The target is the FlgD/Vpr Ig-like domain-containing protein from Marinimicrobia bacterium, and the binder is a 71-residue minibinder.

Target sequence: MKRNDERQNFQFSSSPLTTDENIDQIPTRLAPEQNFPNPFNPVTTLRYTVPEKEIVNISVYDMRGKLVKTLVNSFQSSGKKTVHWNGTDSRDNTVSAGLYLYKINAGIFSQTKKMILLK

Starting binder sequence: SDDDNAFFIRIAFQAERAFERIKDRKDLSKEEKLERLRKLKEASVKKLSDEEDRELMKLQFRVFFRKIENQ

A model of the two together, with the target as the first chain:
């Protein structure tokens, strides 16, 4: 039975979670940006904003769904975050050029984005 | 956009399978493979409505083209 590739619609919330303060520049949920550069060769940057302390997992998969590398799997404080991927797997071997996915999970938040590695 | 990821991945997977069949054709010259790949690219991109996804599919095909050129 195949797993669904992506189930959660992430929306940038127009209302902050439970706060009165107008922090319209900070999302109420985790806010990942598209990787940059895209396409990349061989390094790309993933930027995201953590609204409040949370366990964050960011993992790279190939187009068949095989895990390539886990970039982040830890508690993270609130704030703007940056992580890099250099086109290698968990054993630090370079991977083939092509389509890759990165998936960001934090609590109930889940989002998958596409990226193209050129060589 | 999230629902579009699943559709994009399906199209990308179909494109890769078709590309592998073209690549493995021993009866085709390199030029013939490239022409079939160009047609496959057009068909694959046409299935996508989102402009960013269309550009991503074109980039995926750059990878396929390079693999044929390097045979």
């Amino acid at each position: 039975m195949k797993r669904n590739d992506e189930r959660q619609n992430f929306q940038f919330s127009s209302s902050p979670l439970t706060t009165d303060e107008n922090i319209d520049q900070i999302p109420t949920r985790l806010a990942p940006e598209q990787n940059f550069p895209n396409p990349f060769n061989p390094v790309t940057t993933l930027r995201y904003t953590v609204p409040e302390k949370e366990i964050v997992n960011i993992s790279v998969y190939d187009m068949r769904g095989k895990l390539v590398k886990t970039l982040v799997n830890s508690f993270q404080s609130s704030g703007k975050k940056t992580v890099h991927w250099n086109g290698t797997d968990s054993r630090d071997n370079t991977v083939s050029a092509g389509l890759y996915l990165y998936k960001i999970n934090a609590g109930i938040f889940s989002q998958t984005k596409k990226m193209i590695l050129l060589k | 956009s999230d629902d579009d990821n699943a559709f994009f991945i399906r199209i990308a997977f179909q494109a890769e399978r078709a590309f592998e069949r073209i690549k493995d054709r021993k009866d085709l010259s390199k030029e013939e493979k490239l022409e079939r790949l160009r047609k496959l690219k057009e068909a694959s991109v046409k299935k996508l409505s989102d402009e960013e996804d269309r550009e991503l599919m074109k980039l995926q095909f750059r990878v396929f083209f390079r693999k044929i050129e390097n045979q």

The structures and binding effects described here were all computed, not measured, so whether any of these designs really binds is unknown.

## Design 1: Val63 and Phe64

Two neighboring mutations in helix 3 of the binder, valine 63 to alanine and phenylalanine 64 to tyrosine, were made together in the starting design. The pair was predicted to be strongly harmful, and the starting design remained the running best. Val63 had packed against the target's Ala97 and Gly98, while Phe64 had made no lasting contact with the target. With both changed, the model no longer settled on a dependable placement of the binder. Alanine is smaller than valine and probably filled the space beside Ala97 and Gly98 less well, but the pair did not show which mutation did the damage.

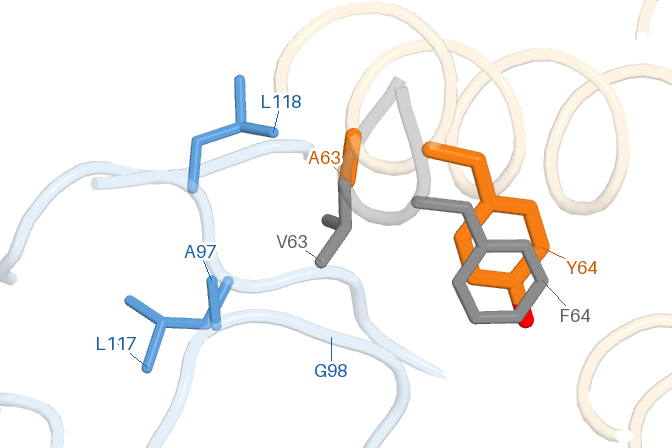
Valine 63 to alanine and phenylalanine 64 to tyrosine, with the old side chains in gray, the new ones in orange and the target's Ala97, Gly98, Leu117 and Leu118 in blue. Here and below, any dashes link polar atoms that lie close in one sampled model; some don't hold up in repeat predictions, and the text doesn't count them.

## Design 2: Asp3 and Asp53

This design combined aspartate 3 to tyrosine, near the start of helix 1, with aspartate 53 to glutamate in helix 3. It was expected to reduce affinity greatly, so the running best did not change. Asp53 had formed a salt bridge with the target's Lys114; Asp3 had not touched the target steadily. No trustworthy binding arrangement was predicted for the double mutant. Glutamate keeps the negative charge but is longer, so the salt bridge may have depended on aspartate's shorter reach. The tyrosine could equally have been responsible.

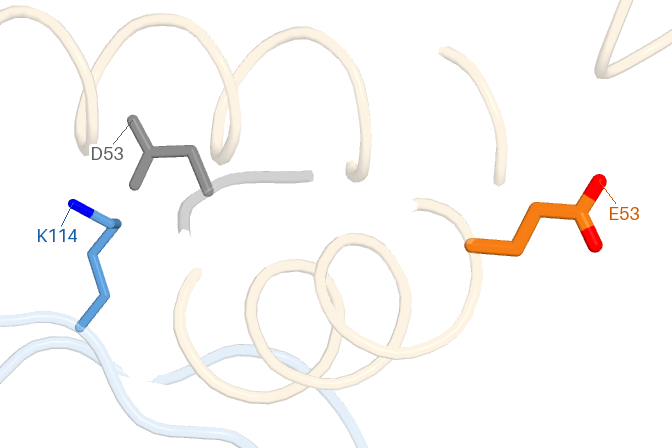
Aspartate 53 to glutamate near the target's Lys114, with the variant laid onto the earlier design's pose.

## Design 3: Lys67

Lysine 67 to glutamine, in helix 3, was tested alone. It was predicted to be harmless, with no real difference from the running best, and it was not carried forward. Neither the lysine nor the glutamine held a steady contact with the target. Elsewhere in helix 3, Gln60 now packed on the target's Gly98 and its side chain hydrogen-bonded with the backbone of Leu99, while Arg62 packed on Leu118. Those gains did not translate into a better predicted result. A position facing away from firm contacts could plausibly exchange a charged side chain for a neutral polar one at little cost.

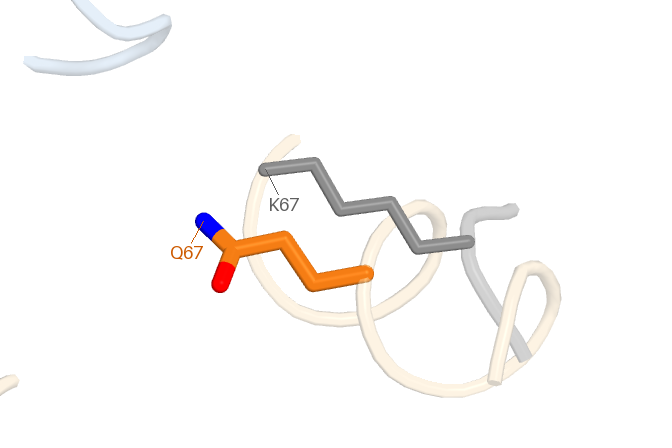
Lysine 67 to glutamine, with no target residue close enough to be drawn.

## Design 4: Ala12 and Leu56

Alanine 12 to lysine in helix 1 was paired with leucine 56 to isoleucine in helix 3. Together they were predicted to be strongly harmful, and the running best stayed in place. Ala12 had only brushed the target's Met63 and Leu99, and Leu56 had packed on Lys114. After the mutations, the binder had no reliably predicted position. Lysine brought both bulk and a positive charge to a spot beside nonpolar target residues, which probably suited it poorly. Isoleucine, nonpolar like leucine but differently shaped, could not be cleared of blame either.

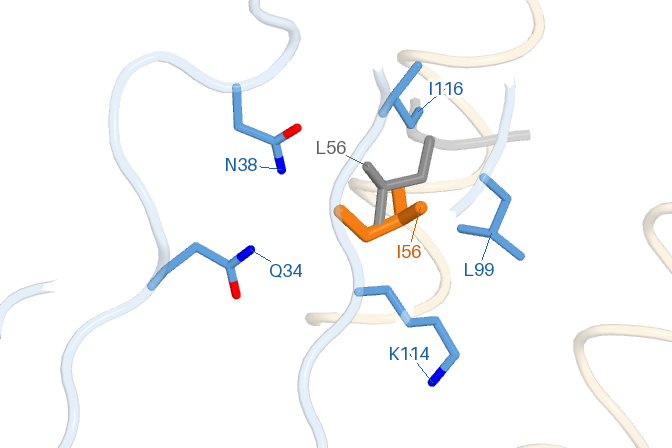
Leucine 56 to isoleucine, with the target's Gln34, Asn38, Leu99, Lys114 and Ile116.

## Design 5: Arg36

The single mutation here was arginine 36 to isoleucine, in helix 2. It was expected to reduce affinity by a large margin, and the running best was kept. Arg36 had made no steady contact with the target, yet replacing it left the model without a consistent way to place the binder. The interface contacts do not explain this result. It is a reminder that a residue away from the target can still matter to a prediction.

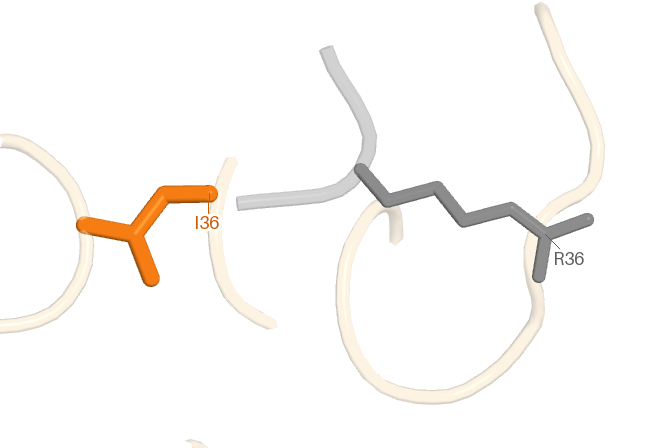
Arginine 36 to isoleucine, with the variant laid onto the earlier design's pose and no target residue close enough to be drawn.

## Design 6: Phe7

Phenylalanine 7 to asparagine, in helix 1, replaced a large aromatic side chain with a small polar one. The mutation was predicted to be harmless, leaving affinity about level with the running best, and it was not carried forward. Phe7 had no lasting contact with the target, and neither did Asn7. That absence of contact probably explains why so marked a change in size and polarity had so little effect.

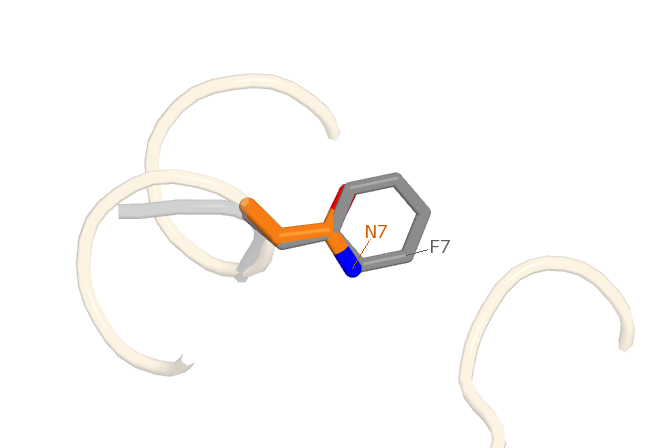
Phenylalanine 7 to asparagine, with no target residue close enough to be drawn.

## Design 7: Val63

Position 63 was changed again, this time alone: valine 63 to glutamate. The mutation was predicted to be strongly harmful, so Val63 stayed in the running best. The valine's packing on the target's Ala97 and Gly98 was replaced by no dependable binding arrangement at all. A charged side chain was probably a poor substitute for a nonpolar one against this small, mostly nonpolar patch. Because nothing else was altered, this loss could be assigned to position 63 itself.

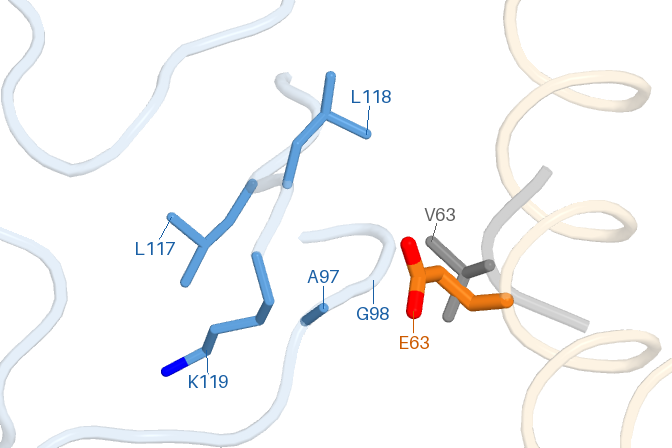
Valine 63 to glutamate, with the target's Ala97, Gly98, Leu117, Leu118 and Lys119.

## Design 8: Asn5

Asparagine 5 to methionine, in helix 1, was made alone. It was predicted to be helpful, a plain improvement, and became the new running best. Asn5 had hydrogen-bonded with the backbone of the target's Thr112 and with Lys114. Met5 gave up those bonds and instead packed on the same two residues. The longer, nonpolar side chain probably gained more from covering Thr112 and the carbon chain of Lys114 than asparagine had gained from its hydrogen bonds.

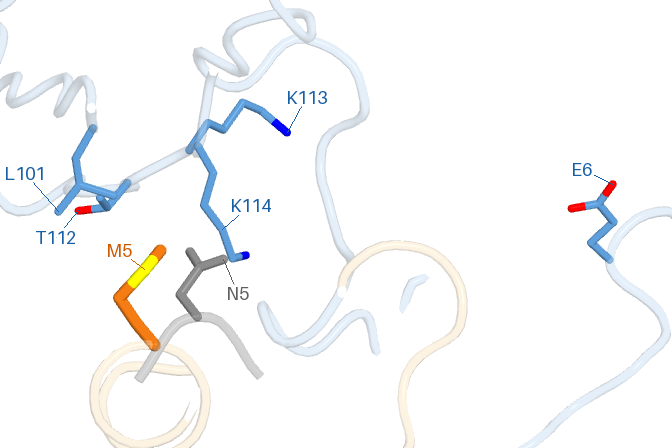
Asparagine 5 to methionine, with the target's Glu6, Leu101, Thr112, Lys113 and Lys114.

## Design 9: Phe64 and Lys67

With Met5 in place, phenylalanine 64 to tyrosine and lysine 67 to glutamine were combined in helix 3. The pair was expected to enhance affinity greatly, and both mutations were carried into the new running best. Neither new side chain held the target steadily; Lys67 had only grazed Ala97. The contact changes lay elsewhere: Phe8 gained packing on the target's Met63 and Gln60 on Leu99, while Phe13 lost its packing on Met63. These shifts do not clearly account for so large a gain. The glutamine alone had made little difference in the starting design, so the tyrosine, or the combination, may have mattered more.

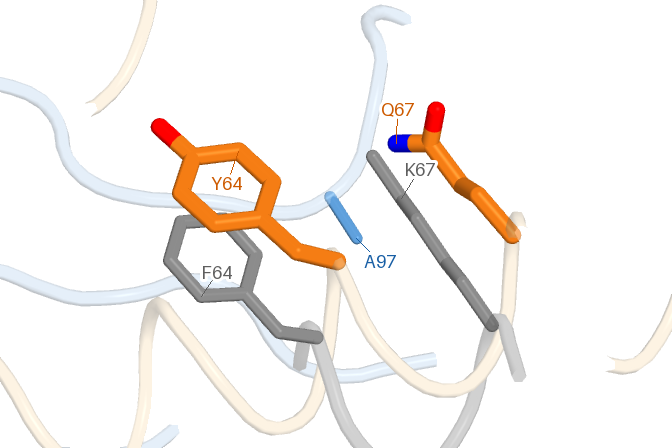
Phenylalanine 64 to tyrosine and lysine 67 to glutamine, with the target's Ala97.

## Design 10: Arg62

Arginine 62 to glutamate, in helix 3, reversed the charge of one side chain. It was predicted to be strongly harmful, and Arg62 was retained. The arginine had made only a slight contact with the target's Leu118, and Glu62 made no steady one. The wider interface changed more: Met5 lost its packing on Lys113, and both Phe8 and Ile9 lost theirs on Met63, although Phe13 regained contact with Met63. The lost packing fits a weaker prediction, but the contacts do not show why this mutation caused it.

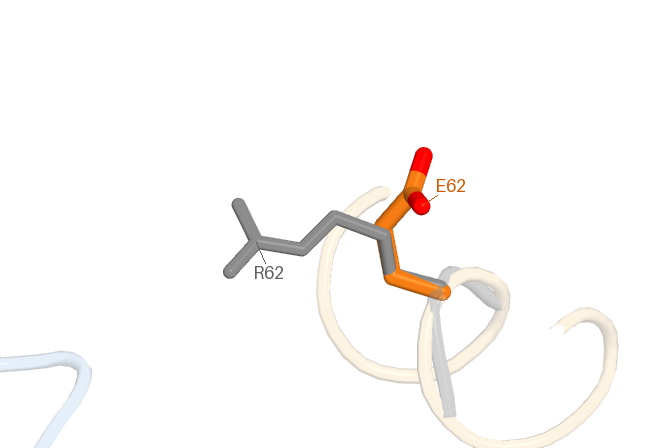
Arginine 62 to glutamate, with the old binder laid onto the new pose and no target residue close enough to be drawn.

## Design 11: Ala12 and Arg17

Two helix 1 mutations came together: alanine 12 to glycine and arginine 17 to isoleucine. They were predicted to be helpful, a plain gain, and both joined the running best. Gly12 still brushed the target's Met63 but no longer reached Leu99. Ile17 made a light contact with Arg64, where Arg17 had made no steady one, and nearby Glu16 gained packing on Arg64. Removing a positive charge close to the target's own arginine probably eased repulsion there, though the share owed to each mutation was not separated.

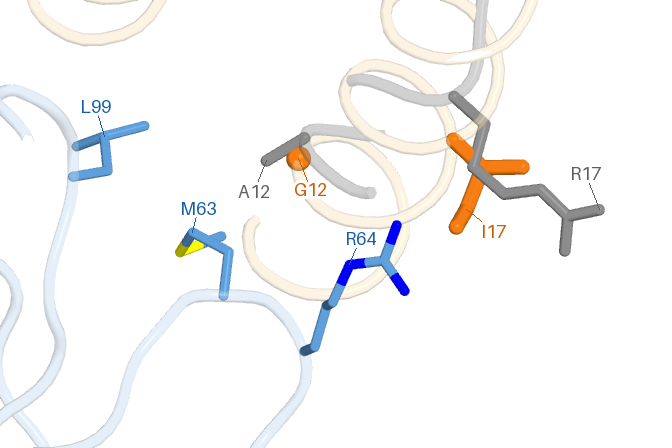
Alanine 12 to glycine and arginine 17 to isoleucine, with the target's Met63, Arg64 and Leu99.

## Design 12: Glu20 and Gln60

Glutamate 20 to proline in helix 1 was joined by glutamine 60 to phenylalanine in helix 3. The combination was expected to reduce affinity, and the running best held. Glu20 had lightly touched the target's Arg64, a contact Pro20 lost. Phe60 still packed on Gly98 and Leu99 and added Ile116, but it could not keep the side-chain hydrogen bond that Gln60 had made with the backbone of Leu99. The binder also shifted on the target, losing the packing of Phe8 on Met63 and of Glu16 on Arg64. Proline tends to disrupt helices, which may have contributed, but so may the lost hydrogen bond.

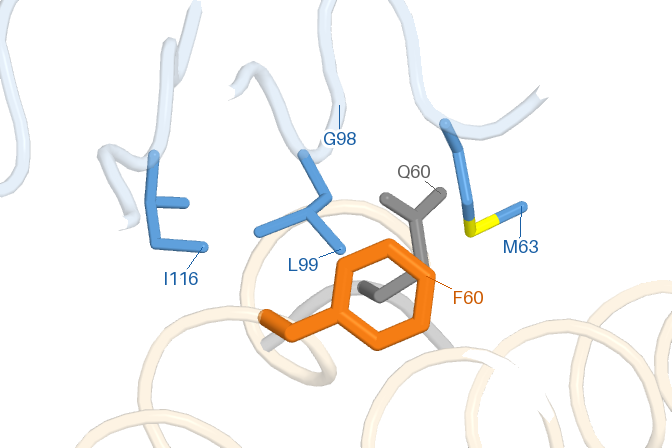
Glutamine 60 to phenylalanine, with the target's Met63, Gly98, Leu99 and Ile116.

## Design 13: Ile9 and Arg62

Isoleucine 9 to valine in helix 1 was tried with arginine 62 to glutamine in helix 3. The pair was predicted to be harmless, about equal to the running best, and was not carried forward. Val9 kept the packing on the target's Leu101 and added Met63, while position 62 had no steady contact before or after. Glu16 lost its packing on Arg64. Valine is nonpolar like isoleucine, which probably let it serve in the same place. At position 62, a neutral glutamine was tolerated in this pairing, whereas the negatively charged glutamate had not been.

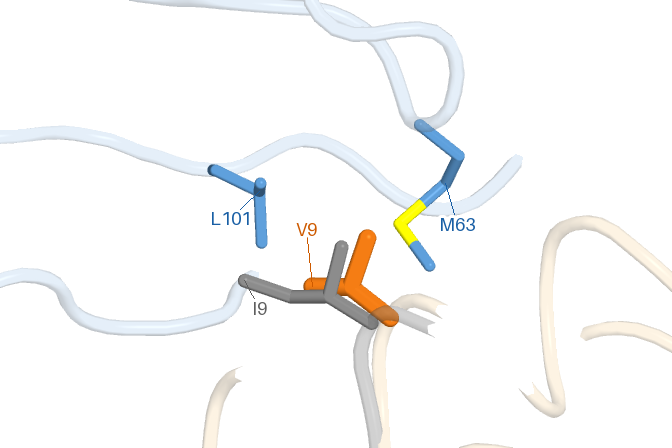
Isoleucine 9 to valine, with the target's Met63 and Leu101.

## Design 14: Phe13 and Leu59

Phenylalanine 13 to tyrosine in helix 1 accompanied leucine 59 to lysine in helix 3. This design was predicted to be strongly harmful, and neither mutation was kept. Phe13 had packed on the target's Arg64 and Leu59 on Ile116. With both replaced, the modelled complex lost any well-defined arrangement. Lysine's charge was probably a poor match for nonpolar Ile116, but the tyrosine was never tested separately.

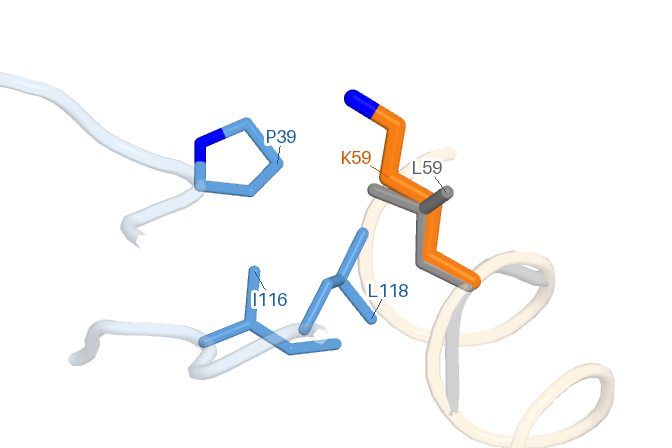
Leucine 59 to lysine, with the variant laid onto the earlier design's pose and the target's Pro39, Ile116 and Leu118.

## Design 15: Glu16 and Gln60

Glutamate 16 to valine in helix 1 and glutamine 60 to leucine in helix 3 were introduced together. They were expected to reduce affinity sharply, so the running best was unchanged. Glu16 had both packed on the target's Arg64 and formed a salt bridge with it; Val16 held no steady contact. Leu60 packed on Gly98 and Ile116 but lost Gln60's packing on Leu99 and the hydrogen bond with its backbone. Two nonpolar side chains had replaced two polar interactions, and losing both probably cost more than the new packing returned.

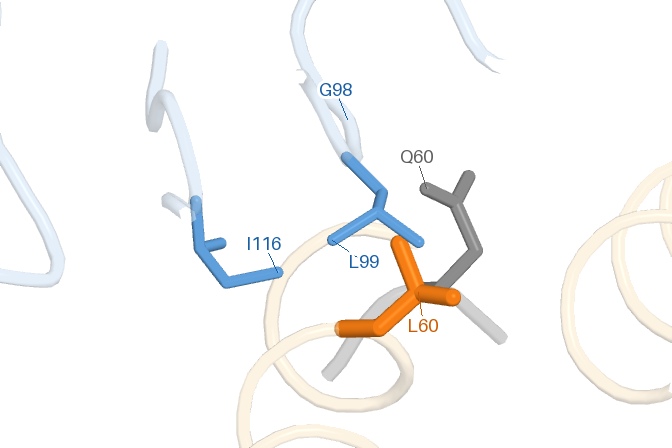
Glutamine 60 to leucine, with the target's Gly98, Leu99 and Ile116.

## Design 16: Glu16 and Gln60

The same two positions were changed differently: glutamate 16 to arginine and glutamine 60 to histidine. Again the pair was predicted to be strongly harmful, and Glu16 and Gln60 remained. Arg16 packed on the target's Met63 instead of pairing with Arg64. His60 still packed on Leu99 but lost Gly98 and the backbone hydrogen bond. The binder shifted, and Leu56 and Leu59 both lost their packing on Ile116. Putting a positive charge where a negative one had faced Arg64 probably worked against binding, though the histidine's share was unresolved.

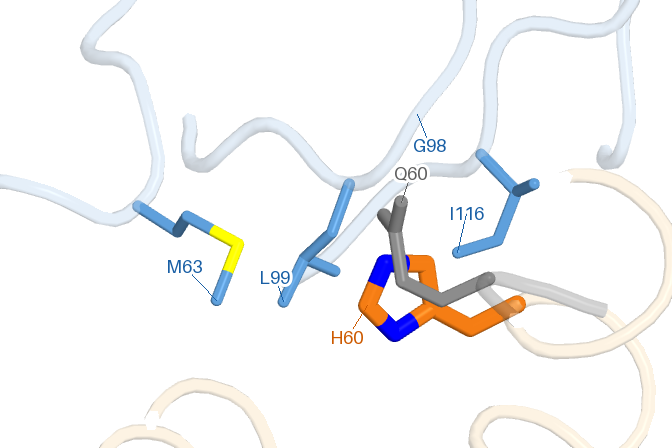
Glutamine 60 to histidine, with the target's Met63, Gly98, Leu99 and Ile116.

## Design 17: Met5 and Glu20

Methionine 5 to histidine and glutamate 20 to serine, both in helix 1, were made together. The design was predicted to be strongly harmful, and the running best stood. Met5 had packed on the target's Thr112, Lys113 and Lys114, and Glu20 had lightly touched Arg64. No dependable placement was predicted once both had changed. Histidine is more polar than methionine and probably covered the lysine side chains less well, but the loss of Glu20's negative charge near Arg64 could also have contributed.

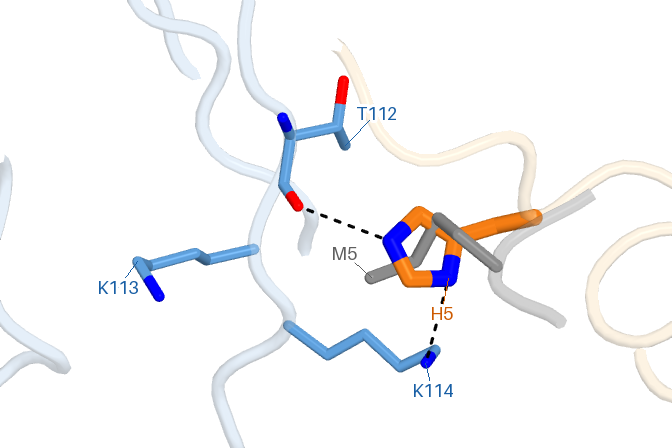
Methionine 5 to histidine, with the target's Thr112, Lys113 and Lys114.

## The overall best

The best design was the one reached with glycine 12 and isoleucine 17. It carried Met5, Gly12, Ile17, Tyr64 and Gln67, and was predicted to bind far better than the starting design.

Final binder sequence: SDDDMAFFIRIGFQAEIAFERIKDRKDLSKEEKLERLRKLKEASVKKLSDEEDRELMKLQFRVYFRQIENQ

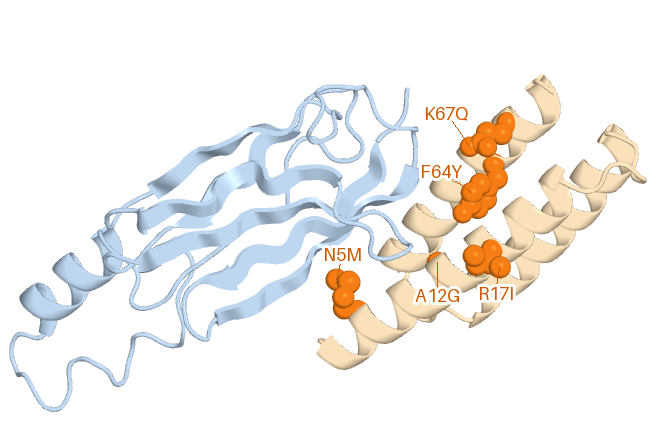
The whole final complex, with the target in pale blue, the binder in pale orange and the side chains that differ from the start as orange spheres.

## What this target wants from a binder

The predictions favored a largely nonpolar surface on helices 1 and 3, framed by a few well-placed polar and charged side chains. On helix 1, position 5 favored methionine over asparagine, against the target's Thr112 and Lys114. Phe8 and Ile9 covered Met63, Leu99, Leu101 and Lys114 between them, and valine appeared acceptable at position 9. On helix 3, Leu56 and Leu59 packed around Ile116, and Val63 sat against Ala97. Glutamate at position 63 was harmful by itself, and alanine was part of a harmful pair.

Charge needed to complement the target's. Glu16 paired with Arg64 and Asp53 with Lys114, so the predictions favored keeping a negative side chain at both positions. Gln60 was worth keeping for its hydrogen bond with the backbone of Leu99: phenylalanine, leucine and histidine all lost that bond in designs that fared worse, although each came with a second mutation.

The predictions advised against glutamate at position 62, and against lysine at positions 12 and 59, with less certainty because each lysine had a partner. Positions without firm contacts were not all free to change: Phe7 and Lys67 tolerated substitution, but Arg36 did not tolerate isoleucine. The benefit of Tyr64 with Gln67, and of Gly12 with Ile17, is best treated as belonging to each pair until the mutations are tested singly.